# Designing a minibinder against bacterial ferritin

The target is a bacterial ferritin.

Target sequence: MNANVSLLLNEQINKEFYSAYLYLDFANYYAAVGLDGFENWYRVQAQEERDHAMLFCQYLQNNGEGVTFEAIAKPEWERGDHMAPLKRALEHEMLVTASINAIYAAAYESGTSAPCRCWTGSSRNRVRRRRTPLTSLPRWICSAVTARGCIC

Starting binder sequence: DDEFLEVLSFFIRKMLRGKAPVTKESLKDLIEFAEDPEVFLDVFKQNVEPLPSPEFIKLIKEAVAEVTGDEEAAEELVEGAMEEIEEEEEEEQ

In silico complex, binder last:
């Protein structure tokens, strides 16, 4: 695996754990103000972001790459009104999408001019038979961790 | 407020695409943030890709009824919005 791609994937682990931590802070805010719908929403989202971090760890390990954990930043956001966590979440999702697209761009540049391959879901047999595409990242990374899906 | 409408559109699209859980409670919170069920429904109509399932529509009706306190008015309001979605689809063909 290209060293820059491996570095970006490791940095993404930290960003996914940060997302989980940020969304737990949102859930705690909404619990305190009695908005149970958004409390539950962000508790579920926090758990999904943790699961995304684990997928990146497994992908690196399956490719014989080291995994490095760094300090997770304190969630910092301006409280204000009940819209504040929603606005911060929208902004954060845009940043996560951009970071994922940067990883795909780096993986594409490090390989030959191979066509972009789309992962067609969670086929374990396909993953094990291929082991890992040498020149591109699986599309599930984009679908699993962003609201938009990947640019291919 | 354009930023408010952007946030509302973003969450509606996430729900429609199966990227976020759809519950009566989360829909009720969105409707209350819109301050008016009609504002919520106007934004919803602009973001129906994919089209909502019957279960999703049922949850919207329940959420609007809880916010307004009037189940019959909520049903009429939501069904009117769904008819507009169907009419726009026919005109595009």
């Amino acid at each position: 695996m290209n060293a820059n791609v491996s570095l970006l994937l490791n940095e993404q682990i930290n960003k996914e754990f940060y997302s989980a931590y940020l969304y737990l802070d949102f859930a705690n805010y909404y619990a305190a103000v009695g908005l149970d719908g958004f409390e539950n929403w962000y508790r579920v989202q926090a758990q999904e972001e943790r699961d995304h971090a684990m997928l990146f760890c497994q992908y690196l390990q399956n490719n014989g790459e080291g995994v490095t954990f760094e300090a997770i930043a304190k969630p910092e956001w301006e409280r204000g009104d009940h819209m504040a966590p929603l606005k911060r979440a929208l902004e954060h999702e845009m940043l996560v999408t951009a970071s994922i697209n940067a990883i795909y761009a780096a993986a594409y540049e490090s390989g030959t001019s191979a066509p972009c391959r789309c992962w067609t879901g969670s086929s374990r047999n396909r993953v094990r038979r291929r082991r890992t595409p040498l020149t591109s990242l699986p599309r599930w990374i984009c679908s699993a961790v962003t609201a938009r899906g990947c640019i291919c | 407020d354009d930023e408010f409408l952007e946030v509302l559109s973003f969450f509606i699209r996430k729900m429609l695409r199966g990227k976020a859980p759809v519950t009566k409670e989360s829909l009720k919170d969105l409707i209350e943030f819109a301050e008016d069920p009609e504002v919520f429904l106007d934004v919803f109509k602009q973001n129906v890709e994919p089209l909502p399932s019957p279960e999703f529509i049922k949850l919207i009706k329940e959420a609007v009824a809880e916010v307004t306190g009037d189940e019959e008015a909520a049903e009429e309001l939501v069904e009117g919005a769904m008819e507009e979605i169907e009419e726009e689809e026919e005109e595009e063909q």

Every structure and every effect on binding described here is a computer prediction rather than a measurement.

## 1. Position 6

The predicted affinity conferred by phenylalanine in place of the binder's Glu6 trails that of the starting design, our first baseline. Glu6 rests against the target's Leu90. An aromatic ring might seem to suit that neighbor, but the model can no longer place the binder reliably, so the cause is unclear.

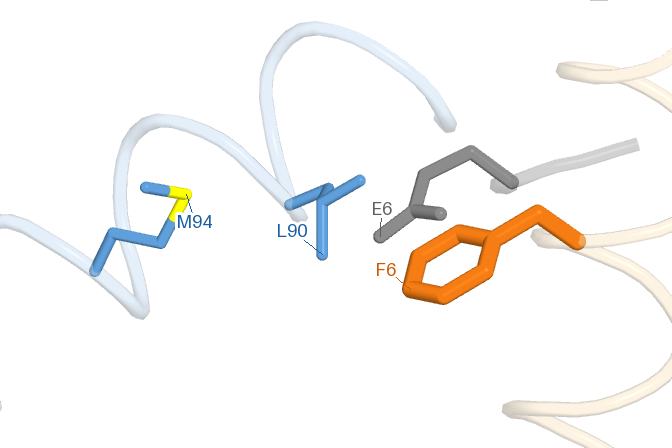
Phenylalanine in place of Glu6 near Leu90 and Met94, with the old side chain gray, the new one orange and target residues blue. These views use one predicted model apiece and draw its polar contacts as dashes; the discussion ignores those that don't recur across predictions.

## 2. Positions 10 and 33

The model suggests that methionine in place of Phe10, with isoleucine in place of Phe33, leaves affinity about where it was. Met10 keeps the target's Leu90 but loses Glu93. Ile33 keeps the target's Leu35, Phe38, His82 and Met83 but loses Leu86. Both replacements are hydrophobic, which may be why they are tolerated. The baseline stays.

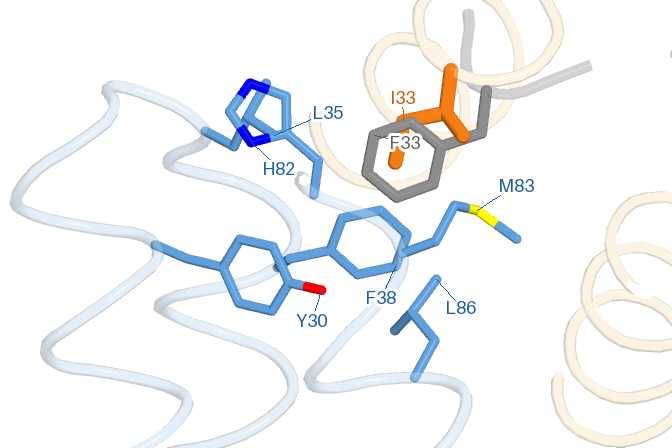
Isoleucine in place of Phe33, with target Leu35, Phe38, His82, Met83 and Leu86.

## 3. Positions 7 and 33

Put simply, tryptophan in place of Val7 and leucine in place of Phe33 are predicted to make this binder stick less tightly. Val7, in the binder's first helix, fits against the target's Met83, Leu86 and Lys87. Tryptophan may crowd that space, but the binding geometry is uncertain and neither change is tested alone.

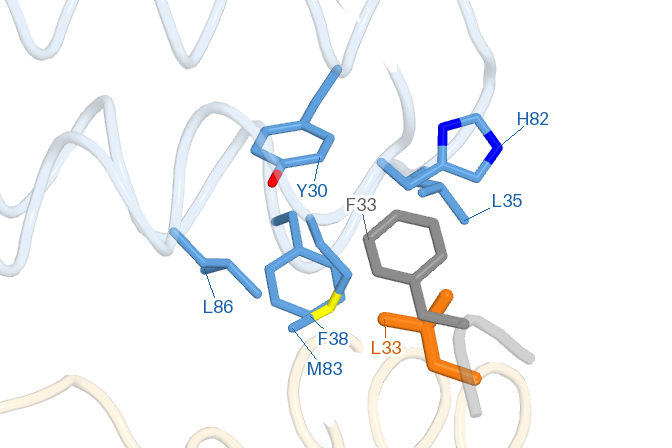
Leucine in place of Phe33, with target Leu35, Phe38, Met83 and Leu86.

## 4. Positions 10 and 30

For isoleucine in place of Phe10 and glutamate in place of Leu30, the model reports greatly impaired binding. The original residues touch the target's Leu90 and Glu93, and its Phe38, respectively. No dependable complex emerges, though burying a carboxylate against Phe38 would plausibly be costly.

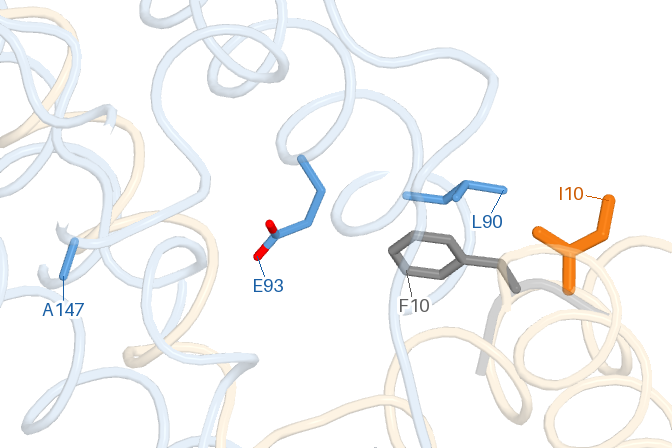
Isoleucine in place of Phe10, with target Leu90, Glu93 and Ala147.

## 5. Positions 3 and 10

The computed affinity with histidine in place of Glu3 and leucine in place of Phe10 trails the baseline's. Mostly neutral histidine cannot reproduce Glu3's salt bridge to the target's Lys87, and leucine offers Leu90 less surface than a ring. With the binder's placement in doubt, either could be responsible.

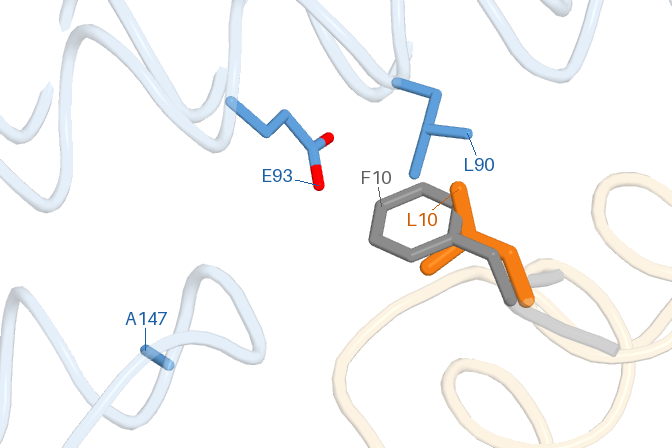
Leucine in place of Phe10, with target Leu90, Glu93 and Ala147.

## 6. Positions 6 and 11

The model suggests that aspartate in place of Glu6 and arginine in place of Phe11 leave affinity far lower than before. Phe11 lies against the target's Trp41, Tyr42 and Leu86, a hydrophobic patch that probably accommodates charge poorly. Aspartate also shortens the reach toward the target's Leu90. The new contacts cannot be established.

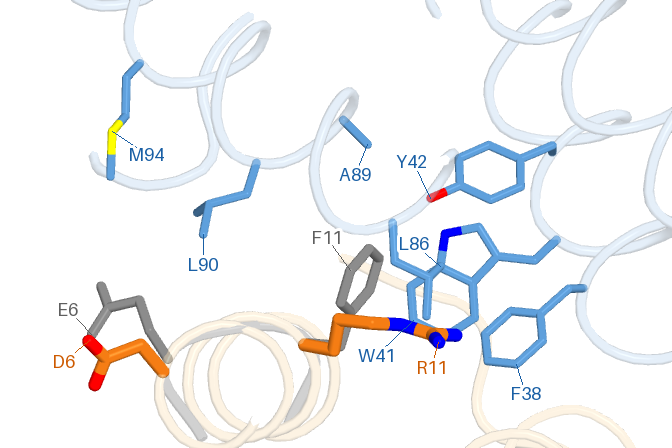
Arginine in place of Phe11 and aspartate in place of Glu6, overlaid on the baseline's pose near target Trp41, Tyr42, Leu86 and Leu90.

## 7. Position 57

With valine in place of Ile57, the binder is expected to stick about as before. This position in the fourth helix makes no consistent target contact with either side chain, so trimming it plausibly matters little. The binder's Leu30 gains contact with the target's Trp41, but the baseline stays.

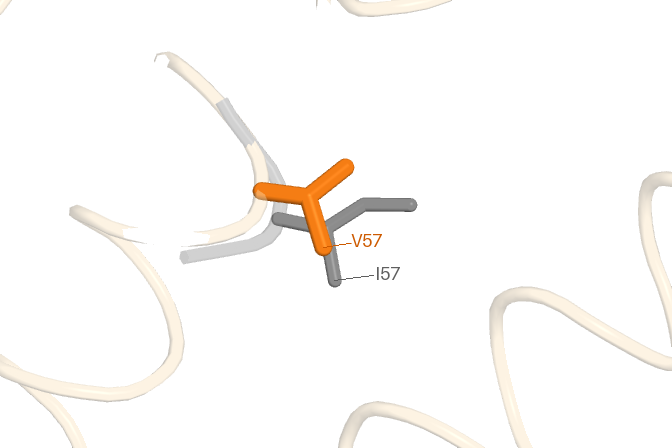
Valine in place of Ile57, with no target residue close enough to draw.

## 8. Positions 4 and 11

Model output for tyrosine in place of Phe4 and glutamate in place of Phe11 shows severely impaired binding. Tyrosine adds a hydroxyl to the ring that touches the target's Met83, while glutamate brings charge to the Trp41 patch. No reliable arrangement is found, but both charges at position 11 have now accompanied large losses, suggesting a need for a nonpolar residue.

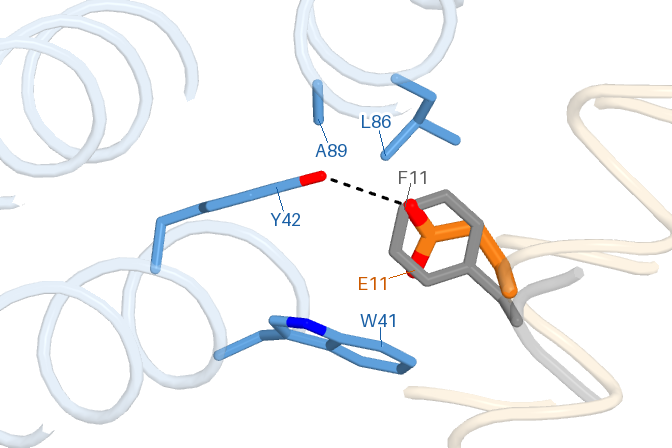
Glutamate in place of Phe11, with target Trp41, Tyr42 and Leu86.

## 9. Positions 1 and 33

The predicted affinity conferred by phenylalanine in place of Asp1 and tyrosine in place of Phe33 falls below the baseline's. Asp1 has no lasting target contact, whereas Phe33 nestles among the target's Leu35, Phe38, His82, Met83 and Leu86. An added hydroxyl may fit poorly there, although the model leaves the complex unresolved.

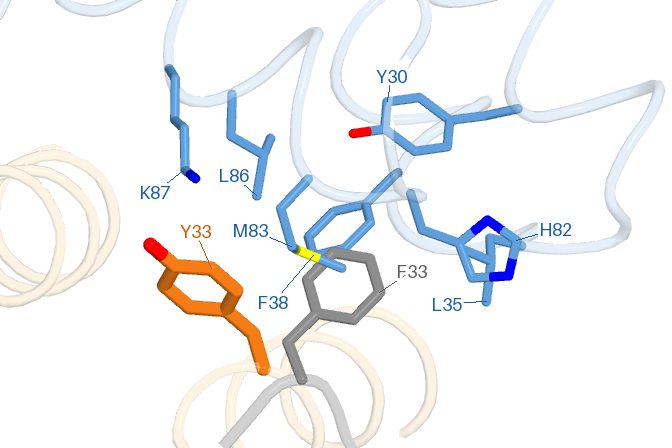
Tyrosine in place of Phe33, with target Leu35, Phe38, His82, Met83 and Leu86.

## 10. Positions 6 and 29

The model suggests that leucine in place of Glu6 and alanine in place of Asp29 leave affinity much lower. Asp29, in the second helix, hydrogen-bonds to the backbone of the target's Gly37 and Phe38, which alanine's methyl group cannot do. The binder's position becomes uncertain, and the change beside the target's Leu90 may also contribute.

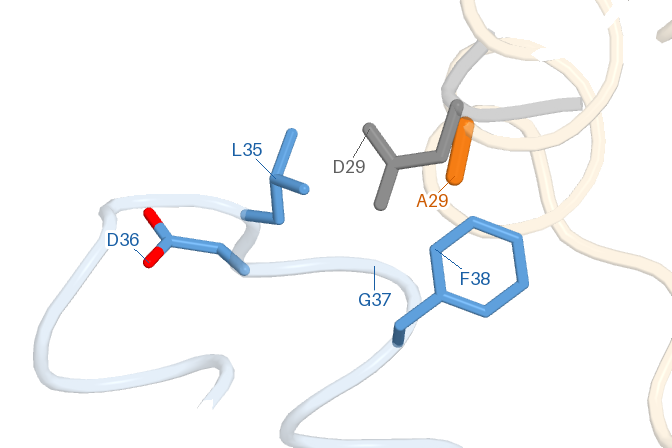
Alanine in place of Asp29, overlaid on the baseline's pose near target Leu35, Gly37 and Phe38.

## 11. Positions 1 and 29

Put simply, glutamine in place of Asp1 and threonine in place of Asp29 are predicted to make the binder stick far less tightly. Again there is no trustworthy complex. Since Asp1 lies outside the steady interface, position 29 is the likelier cause: threonine's hydroxyl may be a poor substitute for a carboxylate accepting backbone hydrogen bonds.

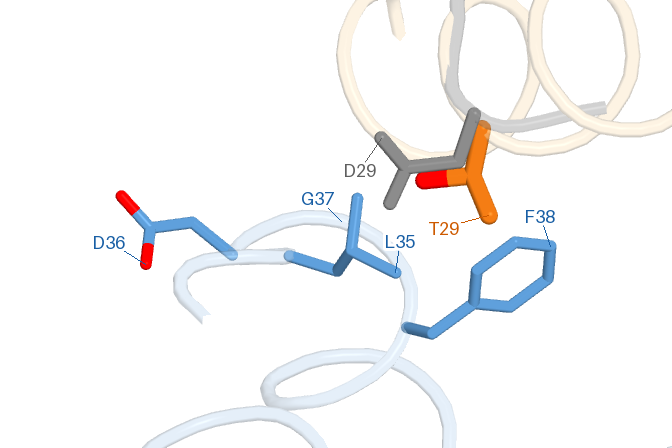
Threonine in place of Asp29, overlaid on the baseline's pose near target Leu35, Gly37 and Phe38.

## 12. Positions 7 and 15

For tyrosine in place of Val7 and leucine in place of Met15, the model reports impaired binding. Met15 leans on the target's Trp41, and branched leucine might fit differently. The new geometry is unclear, but this second loss with a large ring at position 7 hints at limited room beside the target's Met83, Leu86 and Lys87.

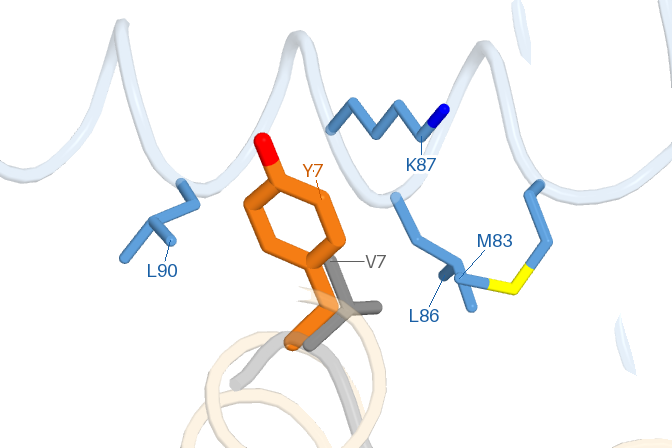
Tyrosine in place of Val7, with target Met83, Leu86, Lys87 and Leu90.

## 13. Position 11

The predicted affinity conferred by leucine in place of Phe11 far exceeds the baseline's. Leu11 keeps the target's Trp41 and Leu86 but gives up Tyr42, and the binder's Arg13 now approaches the like-charged target Arg148. The contacts alone do not explain the gain. Perhaps a smaller, still hydrophobic side chain lets the helix seat more comfortably. This design becomes the baseline.

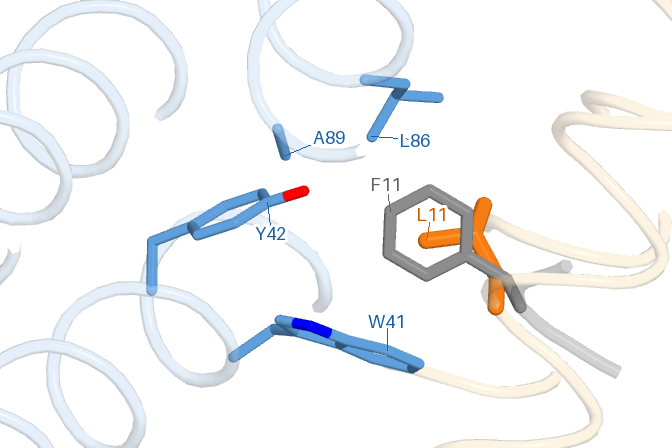
Leucine in place of Phe11, with target Trp41, Tyr42 and Leu86.

## 14. Positions 10 and 14

The model suggests that tryptophan in place of Phe10 and histidine in place of Lys14 leave affinity far lower. Trp10 adds contact with the target's Ala89 and a hydrogen bond to Glu93. His14 also bonds to Glu93, while Lys14's bond to the target's Gln45 disappears. Losing a positive charge near Glu93, or adding bulk, may outweigh the new contacts.

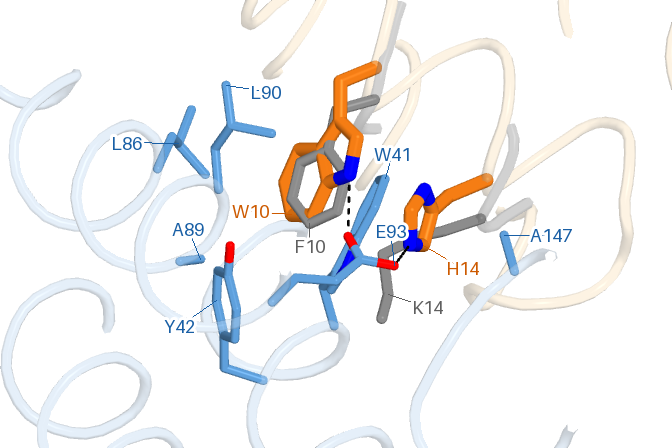
Tryptophan in place of Phe10 and histidine in place of Lys14, with target Ala89, Leu90 and Glu93.

## 15. Positions 26 and 49

With valine in place of Ser26 and aspartate in place of Glu49, the binder is expected to stick more tightly. Val26 retains serine's contacts with the target's Gly37 and Trp41 and adds Phe38. Elsewhere, the binder's Arg13 moves away from the target's Arg148, and Asp29 loses the target's Leu35. Position 49 makes no steady contact, so nonpolar valine meeting aromatic neighbors is the likelier explanation. Both changes enter the baseline.

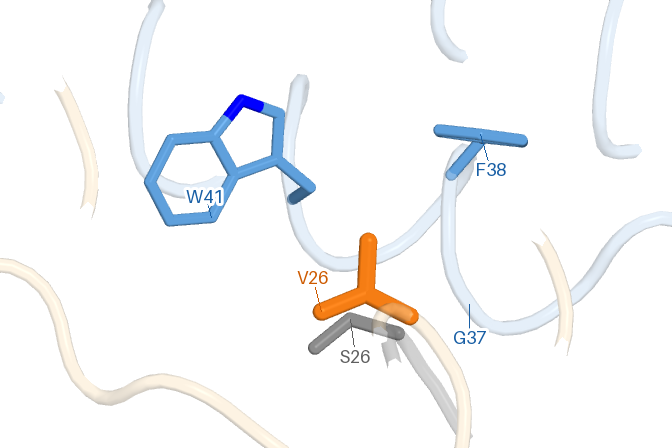
Valine in place of Ser26, with target Gly37, Phe38 and Trp41.

## 16. Positions 3 and 4

Model output for glutamine in place of Glu3 and valine in place of Phe4 shows essentially unaltered binding. A hydrogen bond replaces the salt bridge to the target's Lys87, and Val4 still reaches Met83. This end of the helix appears to accept substitutes that preserve its contacts. The baseline stays.

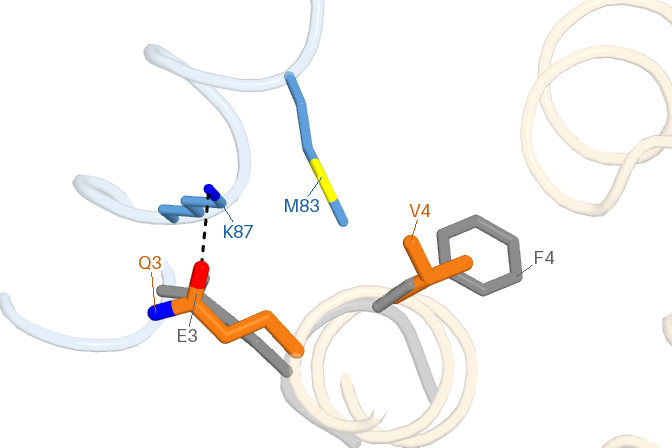
Glutamine in place of Glu3 and valine in place of Phe4, with target Met83 and Lys87.

## 17. Positions 10 and 25

The computed affinity with methionine in place of Phe10 and arginine in place of Glu25 trails the baseline's. Met10 retains the target's Ala89, Leu90 and Glu93. Where Glu25 only grazes the target's Gly37, Arg25 forms a salt bridge with Asp36. Meanwhile, the binder's Val7 trades the target's Met83 for Leu90, and Arg13 returns toward the target's Arg148. These contacts offer no clear explanation for the loss.

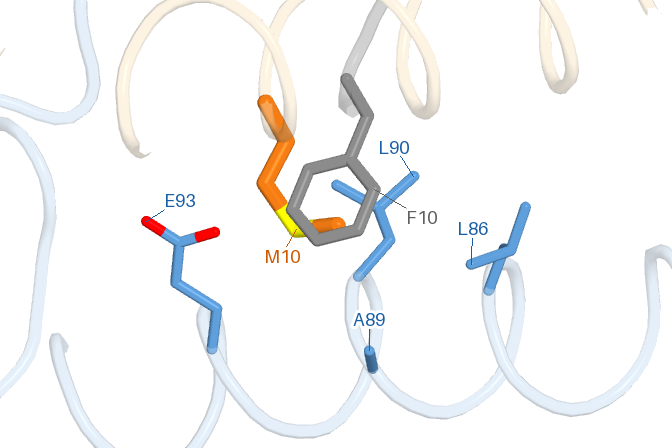
Methionine in place of Phe10, with target Ala89, Leu90 and Glu93.

## 18. Positions 20 and 33

The model suggests that threonine in place of Ala20 and leucine in place of Phe33 leave affinity higher than before. Thr20, in a loop, keeps alanine's contact with the target's Trp41 and its backbone hydrogen bond to Glu48. It adds contact with Val44 and hydrogen bonds to Gln45 and Glu48. Leu33 retains only the target's Phe38 and Met83. Threonine's combination of methyl and hydroxyl plausibly drives the gain, although the changes are not separated. Both are kept.

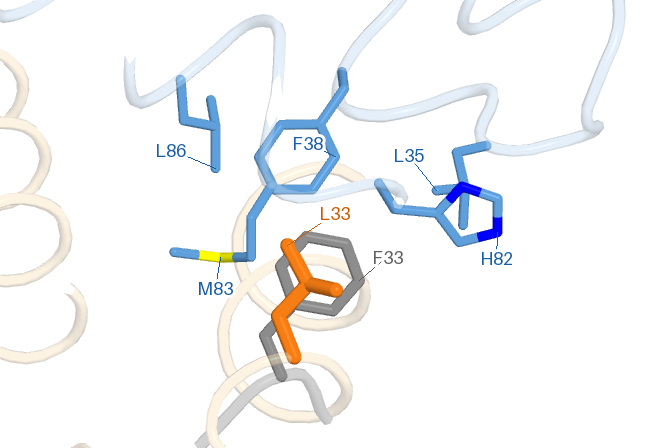
Leucine in place of Phe33, with target Leu35, Phe38, Met83 and Leu86.

## What this target wants

Design 18 is the best overall, with a confidently modelled interface and far stronger predicted binding than the start. It carries Leu11, Thr20, Val26, Leu33 and Asp49.

Final sequence: DDEFLEVLSFLIRKMLRGKTPVTKEVLKDLIELAEDPEVFLDVFKQNVDPLPSPEFIKLIKEAVAEVTGDEEAAEELVEGAMEEIEEEEEEEQ

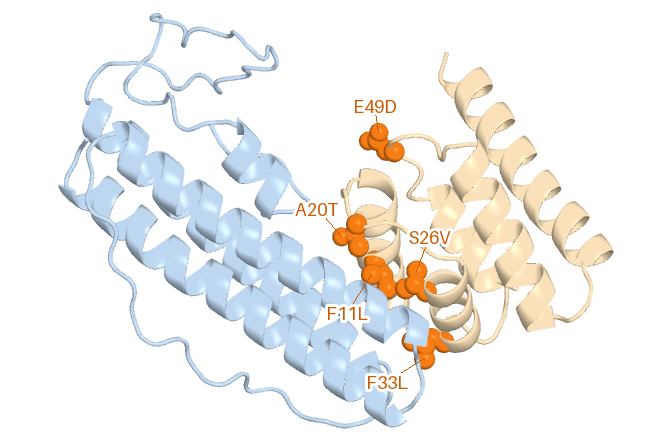
The final complex, with the target pale blue, the binder pale orange and side chains that differ from the start as orange spheres.

The predictions favor modestly sized hydrophobic side chains against the target's Phe38, Trp41, Met83 and Leu86. Leucine at binder position 11 has the clearest support, as the only gain from a single change. Valine suits positions 7 and 26, and Met15 and Leu30 extend the nonpolar surface. Position 33 can accept phenylalanine, isoleucine or leucine, depending on the accompanying changes. At position 10, facing the target's Leu90, no replacement design improves on phenylalanine.

Around this core, the predictions favor well-placed polar groups: the binder's Asp29 against the target backbone at Gly37 and Phe38, Thr20 against Gln45 and Glu48, Lys14 against Glu93, and glutamate or glutamine at position 3 against Lys87.

They disfavor charge at binder positions 11 and 30, large rings at 6 and 7, and replacing Asp29, though most of this evidence comes from paired changes. Extra hydrogen bonds or salt bridges do not by themselves ensure better predicted binding.